# Antibody substitutions against a DUF2442 domain-containing protein

The surface covered on this bacterial DUF2442 domain-containing protein ran from a set of strands, across the adjoining loops, to a helix. It offered exposed backbone, aromatic and other hydrophobic side chains, and charges of both signs. The binder was an antibody Fv, numbered here sequentially along each chain.

Target sequence: MKVYQYKSPTGLFLIKPQANGRWGLWFKDDLLGSYHSAMAAADDVYMQATGDYDWDSLDDVDIPTDISEWEVVAR

Starting antibody: VH: QVQLQESGPGLVKPSQTLSLTCSFSGFSNPKTASDMGWIRQPSGKGLEWLAHIFWNDDKYYNPSLKSRLTISKDTSKNQVSLKITSVTAADTAVYFCAHIRGSFWPFDYWGQGTLVTVSS VL: DIQMTQSTSSLSASVGDRVTITCRASQSIDGYLNWYQQKPGKAVKLLIYYASKLHSGVPSRFSGSGSGTDYTLTISSLQQEDFATYFCQQAFSTVLTFGQGTKLEIK

Modelled complex:
């Protein structure tokens, strides 16, 4: 099972499968969202539309443009 | 200041196509401002979700009406539109547009709604 | 489709009361449950998302809880402006469904 990781300047993002067939977006151990695809979760991180104020207001940061730029940390 | 405004015909004859437009402004993140859905409410009844669309053009439709529904967006005009074909009296309702978050899919901001009456 | 049932269609209470509104899903929805407030002639407002997360600008007297199939919205000390109809909505499925609503009326 794939797990995606992005080590951002303000914390660790994880995109992990959930039991209901959706993908969870985790930031600093907080579940920020549940998405139909890992791509959709990565898009919200890039768009800074995650619901985490610190991330969504952060300026001048390089963000992976889509899920293909995330690190895969599966087994 | 988030503002959503529905625009619709008011009165539509049976078998015609109902066209609705949602105009929006004031979102702090313009990248996902066009993430919108449509919900309707017949007089004195509950809420029925119809469709929603995300910024990347992913679209979701209520399967009970899917063949009659078309959702689209025009980001240059800050508008999201819904068409419902072959209307009947059962389509008489107040129609709301509402912004949807990609996270947990709540409708976080709603318009005031527009009444559409289907009558001969 | 996942059916959402609000077994109480109307509830009477007085200002200052603690009020609990319930919502039941026809299958487990794993906390993917949102709550809304509707007043006549007003835009619908999001109160709670993901069972227990308070939406920005919503007074702290509103709270949500629950798991599996059973969810509740609680107003800890009812205010005059809280008389409204309250709807739950599940987002576990891509087919979104609402409860029928619970109307909260002044006693």
């Amino acid at each position: 099972m794939k797990v995606y990781q992005y080590k951002s300047p303000t914390g660790l993002f994880l995109i992990k499968p959930q039991a209901n067939g959706r993908w969870g977006l985790w930031f600093k151990d907080d579940l920020l969202g549940s998405y139909h695809s890992a791509m959709a979760a990565a898009d919200d991180v890039y768009m800074q539309a995650t619901g985490d104020y610190d991330w969504d207001s952060l300026d001048d940061v390089d963000i992976p443009t889509d899920i293909s730029e995330w690190e895969v940390v599966a087994r | 200041q988030v503002q959503l405004q529905e625009s619709g015909p008011g009165l539509v004859k049976p078998s015609q196509t109902l066209s609705l437009t949602c105009s929006f402004s004031g979102f702090s993140n313009p990248k996902t401002a066009s993430d919108m859905g449509w919900i309707r409410q017949p007089s004195g009844k509950g809420l029925e979700w119809l469709a929603h669309i995300f910024w990347n053009d992913d679209k979701y439709y209520n399967p009970s009406l899917k063949s009659r529904l078309t959702i689209s967006k025009d980001t240059s005009k800050n508008q999201v539109s819904l068409k419902i074909t072959s209307v009947t009296a059962a389509d008489t309702a107040v129609y709301f547009c509402a912004h949807i978050r990609g996270s947990f899919w709540p409708f976080d901001y709603w318009g005031q709604g527009t009444l559409v009456t289907v009558s001969s | 489709d996942i059916q959402m049932t609000q077994s109480t269609s109307s509830l009477s209470a007085s200002v200052g009361d603690r009020v609990t509104i319930t919502c039941r899903a026809s299958q487990s929805i794993d906390g993917y449950l949102n709550w809304y407030q509707q007043k006549p002639g007003k835009a619908v407002k999001l109160l709670i998302y993901y069972a227990s997360k308070l939406h920005s600008g919503v007074p702290s007297r509103f709270s949500g809880s629950g798991s599996g199939t059973d969810y509740t919205l609680t107003i800890s000390s009812l205010q005059q402006e809280d008389f409204a109809t309250y709807f739950c909505q599940q987002a576990f499925s891509t087919v979104l469904t609402f409860g029928q609503g619970t109307k909260l009326e002044i006693k």

All structures and effects on binding came from computer modelling, and none was measured. Each trial was compared with the parent sequence, meaning the best design up to that point.

Trial 1. Heavy-chain K31→R and S103→M together made the modelled interaction much stronger. In CDR-H1, the lysine had rested against target M47, whereas the arginine formed a salt bridge with D43 on the target helix. In CDR-H3, the serine's hydrogen bond to the backbone of target L32 gave way to methionine packing against target Y35 and T50. Heavy-chain N29 also gained a hydrogen bond to target D43, and heavy-chain R101 a salt bridge with target D44. Light-chain Y32 picked up target R22, while light-chain Y50 loosened from target L31. Charge pairing and hydrophobic burial could both have helped, and both substitutions were carried forward.

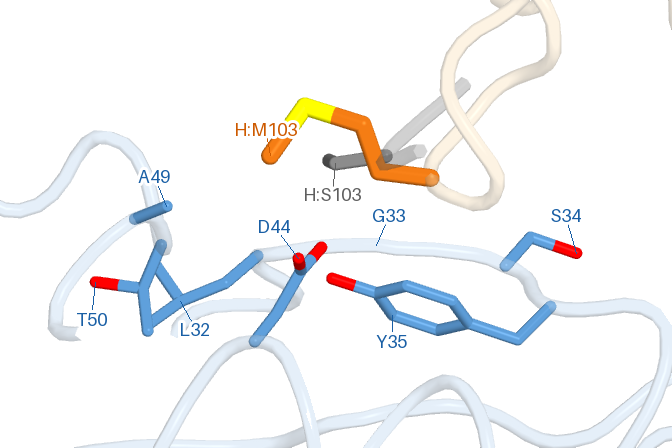
Heavy-chain S103→M near target L32, Y35 and T50, with the old side chain gray, the new one orange and target residues blue. Throughout, dashed lines are the polar contacts of just the one model drawn; the text counts only contacts that most of the models share.

Trial 2. Heavy-chain F54→Y with light-chain Y32→L was expected to reduce affinity greatly. In the parent sequence, the CDR-H2 phenylalanine lay against target H36, while the CDR-L1 tyrosine hydrogen-bonded to target Q18 and S34 and covered R22 and S34. Leucine lacked the hydroxyl for such bonds, but the variant could not be placed reliably, so the cause stayed uncertain. Neither substitution was kept.

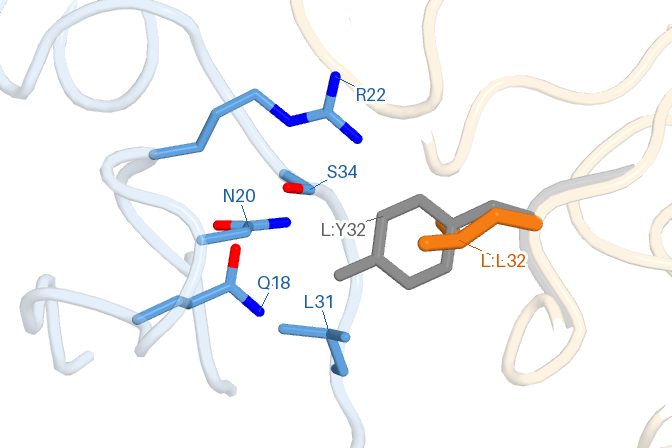
Light-chain Y32→L, overlaid on the parent pose, near target Q18, R22 and S34.

Trial 3. With heavy-chain D58→Y and light-chain Y32→Q, the modelled interaction became far weaker. The CDR-H2 aspartate had hydrogen-bonded to target H36, a contact that a bulky ring might have disrupted. Glutamine kept the light-chain position polar but lacked the flat face that had met target R22 and S34. No dependable complex emerged to test either idea, and the parent sequence stood.

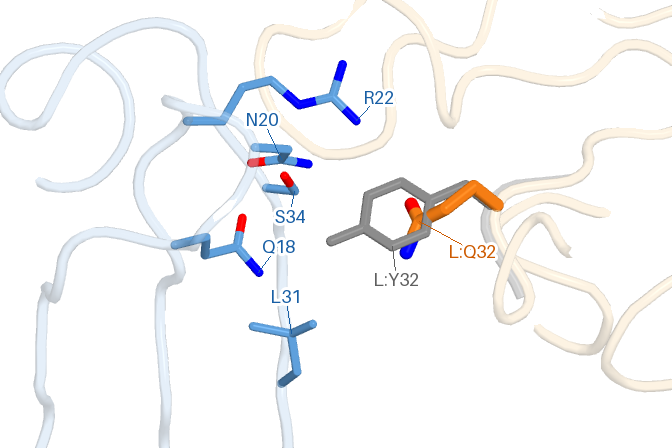
Light-chain Y32→Q, laid onto the parent pose, beside target Q18, R22 and S34.

Trial 4. Light-chain F92→Y left the modelled interaction essentially unchanged. Either ring at this CDR-L3 position only grazed target N20 and R22, so the added hydroxyl apparently had little to gain or disturb. The phenylalanine stayed.

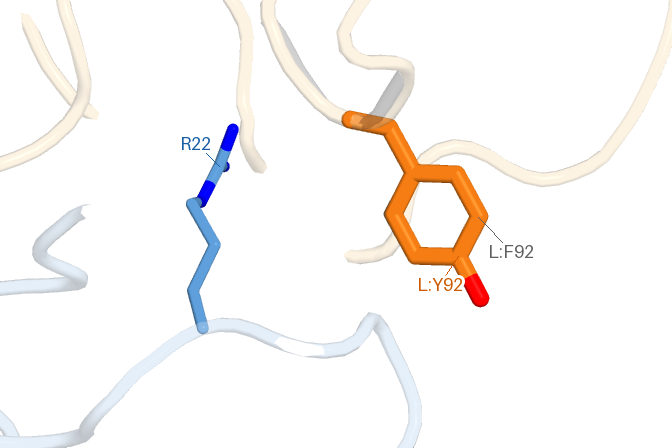
Light-chain F92→Y beside target R22.

Trial 5. Heavy-chain W105→Y, made alone, was expected to reduce affinity sharply. The CDR-H3 tryptophan had lain against target R22 and H36, and with tyrosine no binding arrangement could be predicted with confidence. Being aromatic was evidently not enough, perhaps because only the broader indole could span both target side chains. Tryptophan was retained.

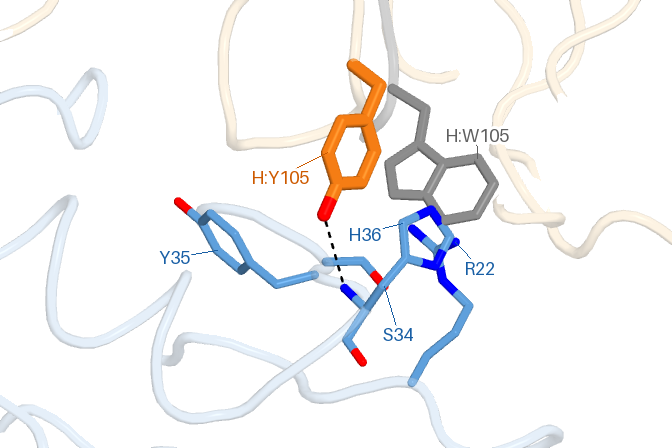
Heavy-chain W105→Y among target R22, S34, Y35 and H36.

Trial 6. Pairing heavy-chain F54→S with light-chain Y50→H gave a much weaker modelled interaction. Serine removed the ring that had leaned on target H36, whereas the CDR-L2 tyrosine had only brushed target L31. That made the heavy-chain change the likelier cause, although the variant's placement was uncertain and neither change was tested alone. Both were dropped.

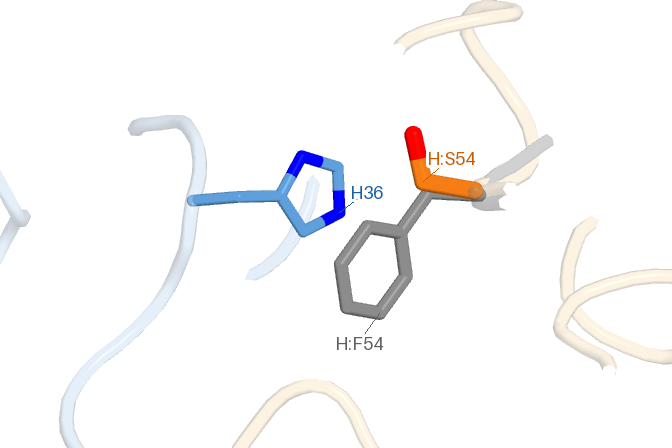
Heavy-chain F54→S, superimposed on the parent pose, next to target H36.

Trial 7. Heavy-chain N29→T and R31→N were expected to reduce affinity substantially. The original asparagine had hydrogen-bonded to target D43 and touched M47, but threonine found no lasting partner. The new asparagine at heavy-chain position 31 met target M47 in place of the arginine's salt bridge with D43, and heavy-chain D58 lost its hydrogen bond to target H36. Losing the charge pair plausibly contributed, and the parent sequence was kept.

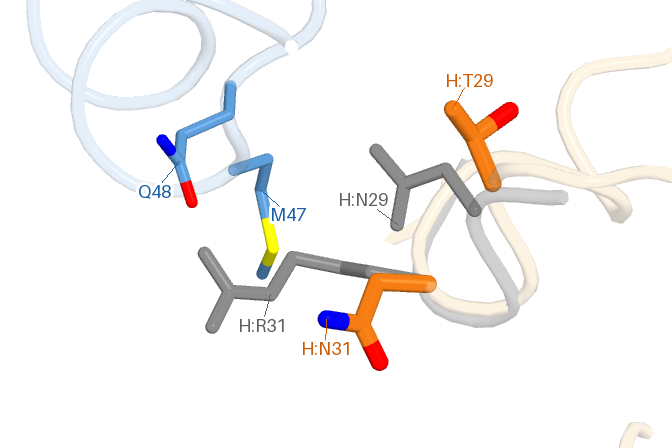
Heavy-chain R31→N and N29→T near target M47 and Q48, with the old binder laid onto the new pose.

Trial 8. After heavy-chain W105→V and light-chain K53→M, the modelled interaction was far weaker, and no trustworthy structure resulted. The CDR-L2 lysine had made no consistent target contact, while valine offered much less surface than tryptophan to target R22 and H36. Given trial 5, the missing indole was the more probable explanation. Neither substitution went forward.

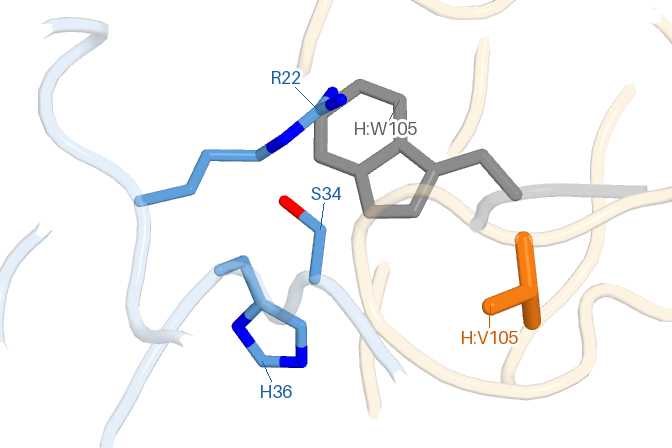
Heavy-chain W105→V, overlaid on the parent pose, with target R22, S34 and H36.

Trial 9. Heavy-chain R31→Y and Y60→S were expected to reduce affinity by a wide margin. An uncharged tyrosine could not reproduce the arginine's salt bridge with target D43, whereas the tyrosine removed from CDR-H2 had scarcely reached target H36. This suggested that the lost charge mattered more, though the variant's own contacts could not be established. The pair was set aside.

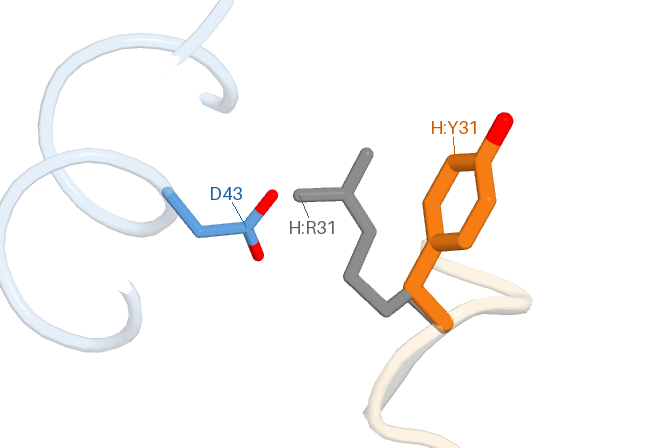
Heavy-chain R31→Y, laid onto the parent pose, beside target D43.

Trial 10. Heavy-chain M103→A and F104→H weakened the modelled interaction greatly. Alanine still touched target Y35 but no longer reached T50. Histidine preserved the phenylalanine's main-chain hydrogen bond with target S34 and added a bond to the backbone of target L32, yet gave up packing against L31 and L32. Light-chain F92 settled against target N20, while heavy-chain R101 lost its links to target D44 and the A49 backbone. The new contacts seemingly could not replace the hydrophobic packing and charge pairing of CDR-H3, and both substitutions were discarded.

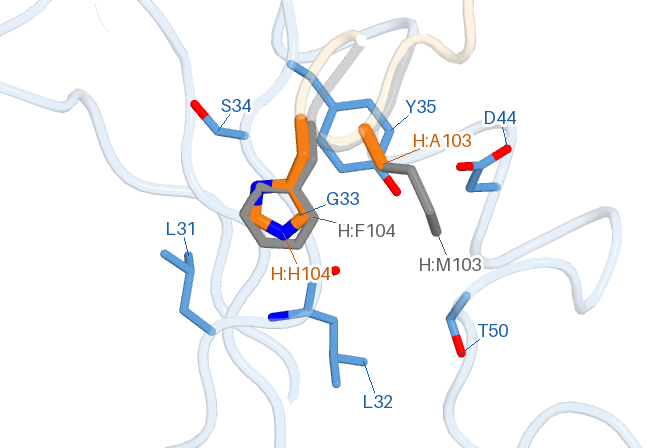
Heavy-chain F104→H and M103→A with target L31, L32, S34, Y35 and T50.

Trial 11. Heavy-chain N56→D was expected to enhance affinity. The CDR-H2 asparagine had only skimmed target H36 and S37, whereas aspartate pressed against H36 and hydrogen-bonded to it. Nearby, heavy-chain D58 switched from hydrogen bonding to packing with that histidine. The carboxylate, similar in size to the amide but a stronger acceptor, probably suited the imidazole better. This variant became the parent sequence.

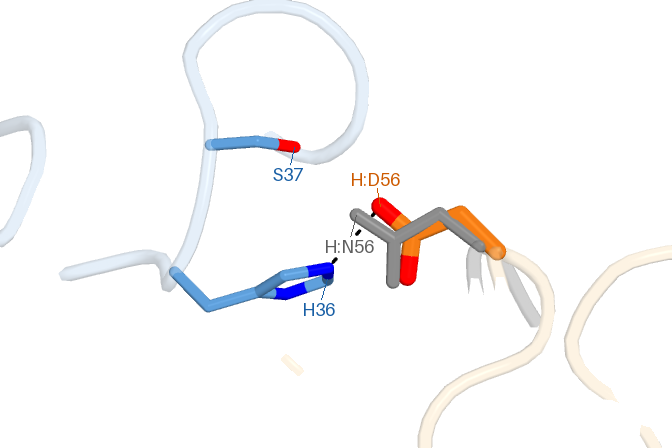
Heavy-chain N56→D beside target H36 and S37.

Trial 12. With heavy-chain T32→N and F104→Y, the modelled interaction got much weaker. The CDR-H1 threonine had made only marginal contact with target D43, but the phenylalanine had lain along the target strand from L31 to S34. An extra hydroxyl may have crowded that site or been buried without a partner, though no reliable complex was available to show it. Neither change was adopted.

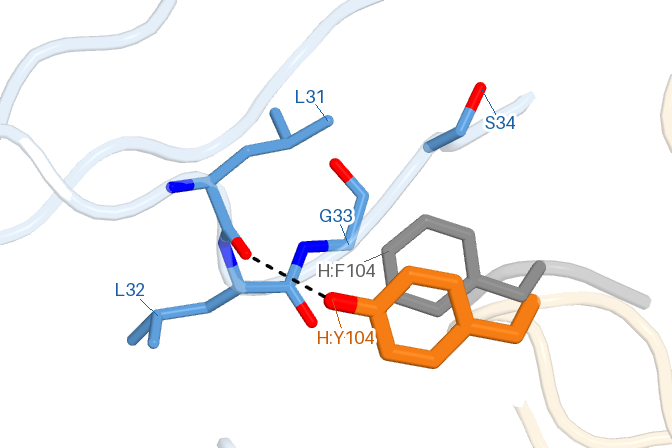
Heavy-chain F104→Y alongside target L31, L32, G33 and S34.

Trial 13. Combining heavy-chain R31→Y with light-chain F92→Y was expected to reduce affinity severely. The heavy-chain tyrosine hardly met target D43, where arginine had formed a salt bridge, and the light-chain ring remained at the fringe of target N20 and R22. Because the light-chain substitution alone had made little difference in trial 4, losing the arginine most likely explained the result. The parent sequence remained.

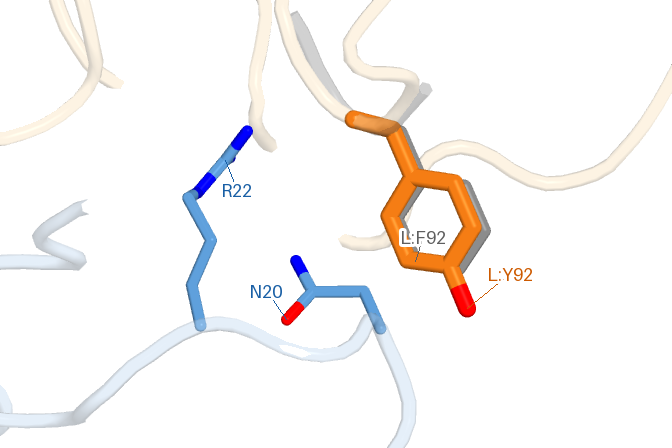
Light-chain F92→Y near target N20 and R22.

Trial 14. Heavy-chain R31→K and G102→E left the modelled interaction far weaker. Lysine kept the salt bridge with target D43, though not the packing. The CDR-H3 glycine had lightly touched target S34 and Y35, while glutamate lay against Y35, H36 and A40 and hydrogen-bonded to H36. The backbone of light-chain F92 also gained a bond to target N20. However, heavy-chain N29 lost its hydrogen bond to target D43, and light-chain Y32 lost its bond to target S34 and its packing with R22. The added bulk may have shifted neighbouring loops, but the contacts did not settle the cause. Both substitutions were dropped.

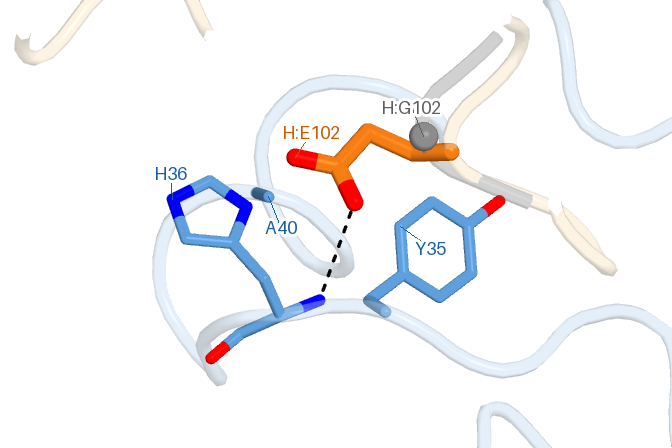
Heavy-chain G102→E among target Y35, H36 and A40.

Trial 15. Heavy-chain N29→D and W55→S made the modelled interaction stronger. Aspartate stayed against target M47 but gave up the asparagine's hydrogen bond to D43. In CDR-H2, tryptophan had rested on target M39, and serine made no persistent contact. Meanwhile, heavy-chain R31 gained packing against target Y46 and a hydrogen bond to the backbone of target T65. Since the substituted positions only lost contacts, the benefit was perhaps indirect, through a better-seated arginine. Both substitutions were kept, with their separate effects unknown.

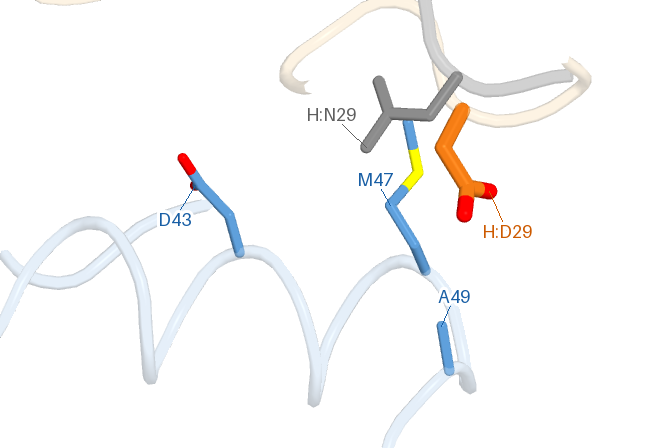
Heavy-chain N29→D near target D43, M47 and A49.

The best design overall came from trial 15 and carried heavy-chain N29→D, K31→R, W55→S, N56→D and S103→M, with the light chain unchanged. Its interface was predicted confidently, and its modelled interaction was much stronger than that of the starting antibody.

Final antibody: VH: QVQLQESGPGLVKPSQTLSLTCSFSGFSDPRTASDMGWIRQPSGKGLEWLAHIFSDDDKYYNPSLKSRLTISKDTSKNQVSLKITSVTAADTAVYFCAHIRGMFWPFDYWGQGTLVTVSS VL: DIQMTQSTSSLSASVGDRVTITCRASQSIDGYLNWYQQKPGKAVKLLIYYASKLHSGVPSRFSGSGSGTDYTLTISSLQQEDFATYFCQQAFSTVLTFGQGTKLEIK

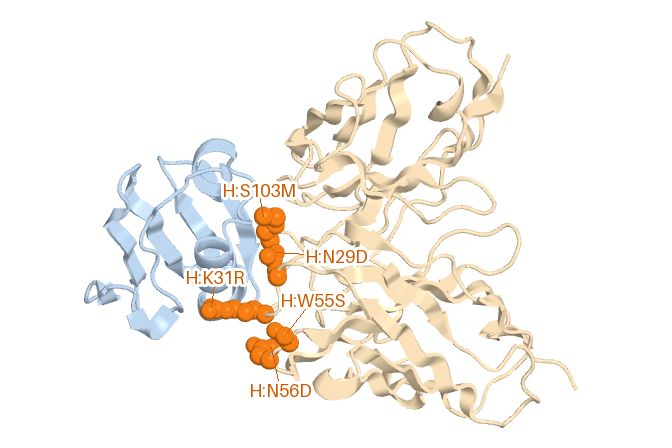
The whole final complex, with the target pale blue, the binder pale orange and side chains that differ from the start as orange spheres.

The predictions favored positive charge facing the target's acidic helix, with heavy-chain R31 at target D43 and heavy-chain R101 at target D44. Along the strands, they favored sizeable hydrophobic side chains: heavy-chain M103 against target Y35 and nearby T50, heavy-chain F104 along target L31 to S34, and heavy-chain W105 spanning target R22 and H36. That histidine was best served by an acidic acceptor at heavy-chain position 56, alongside heavy-chain F54 and D58. Light-chain Y32 supplied a ring for packing and a hydroxyl suited to target Q18 and S34.

The changes to avoid, by these predictions, were removing the charge at heavy-chain position 31 and shrinking heavy-chain W105. Paired substitutions also argued, less directly, against a more polar ring at heavy-chain position 104, glutamate in place of heavy-chain G102, and a non-aromatic residue at light-chain position 32.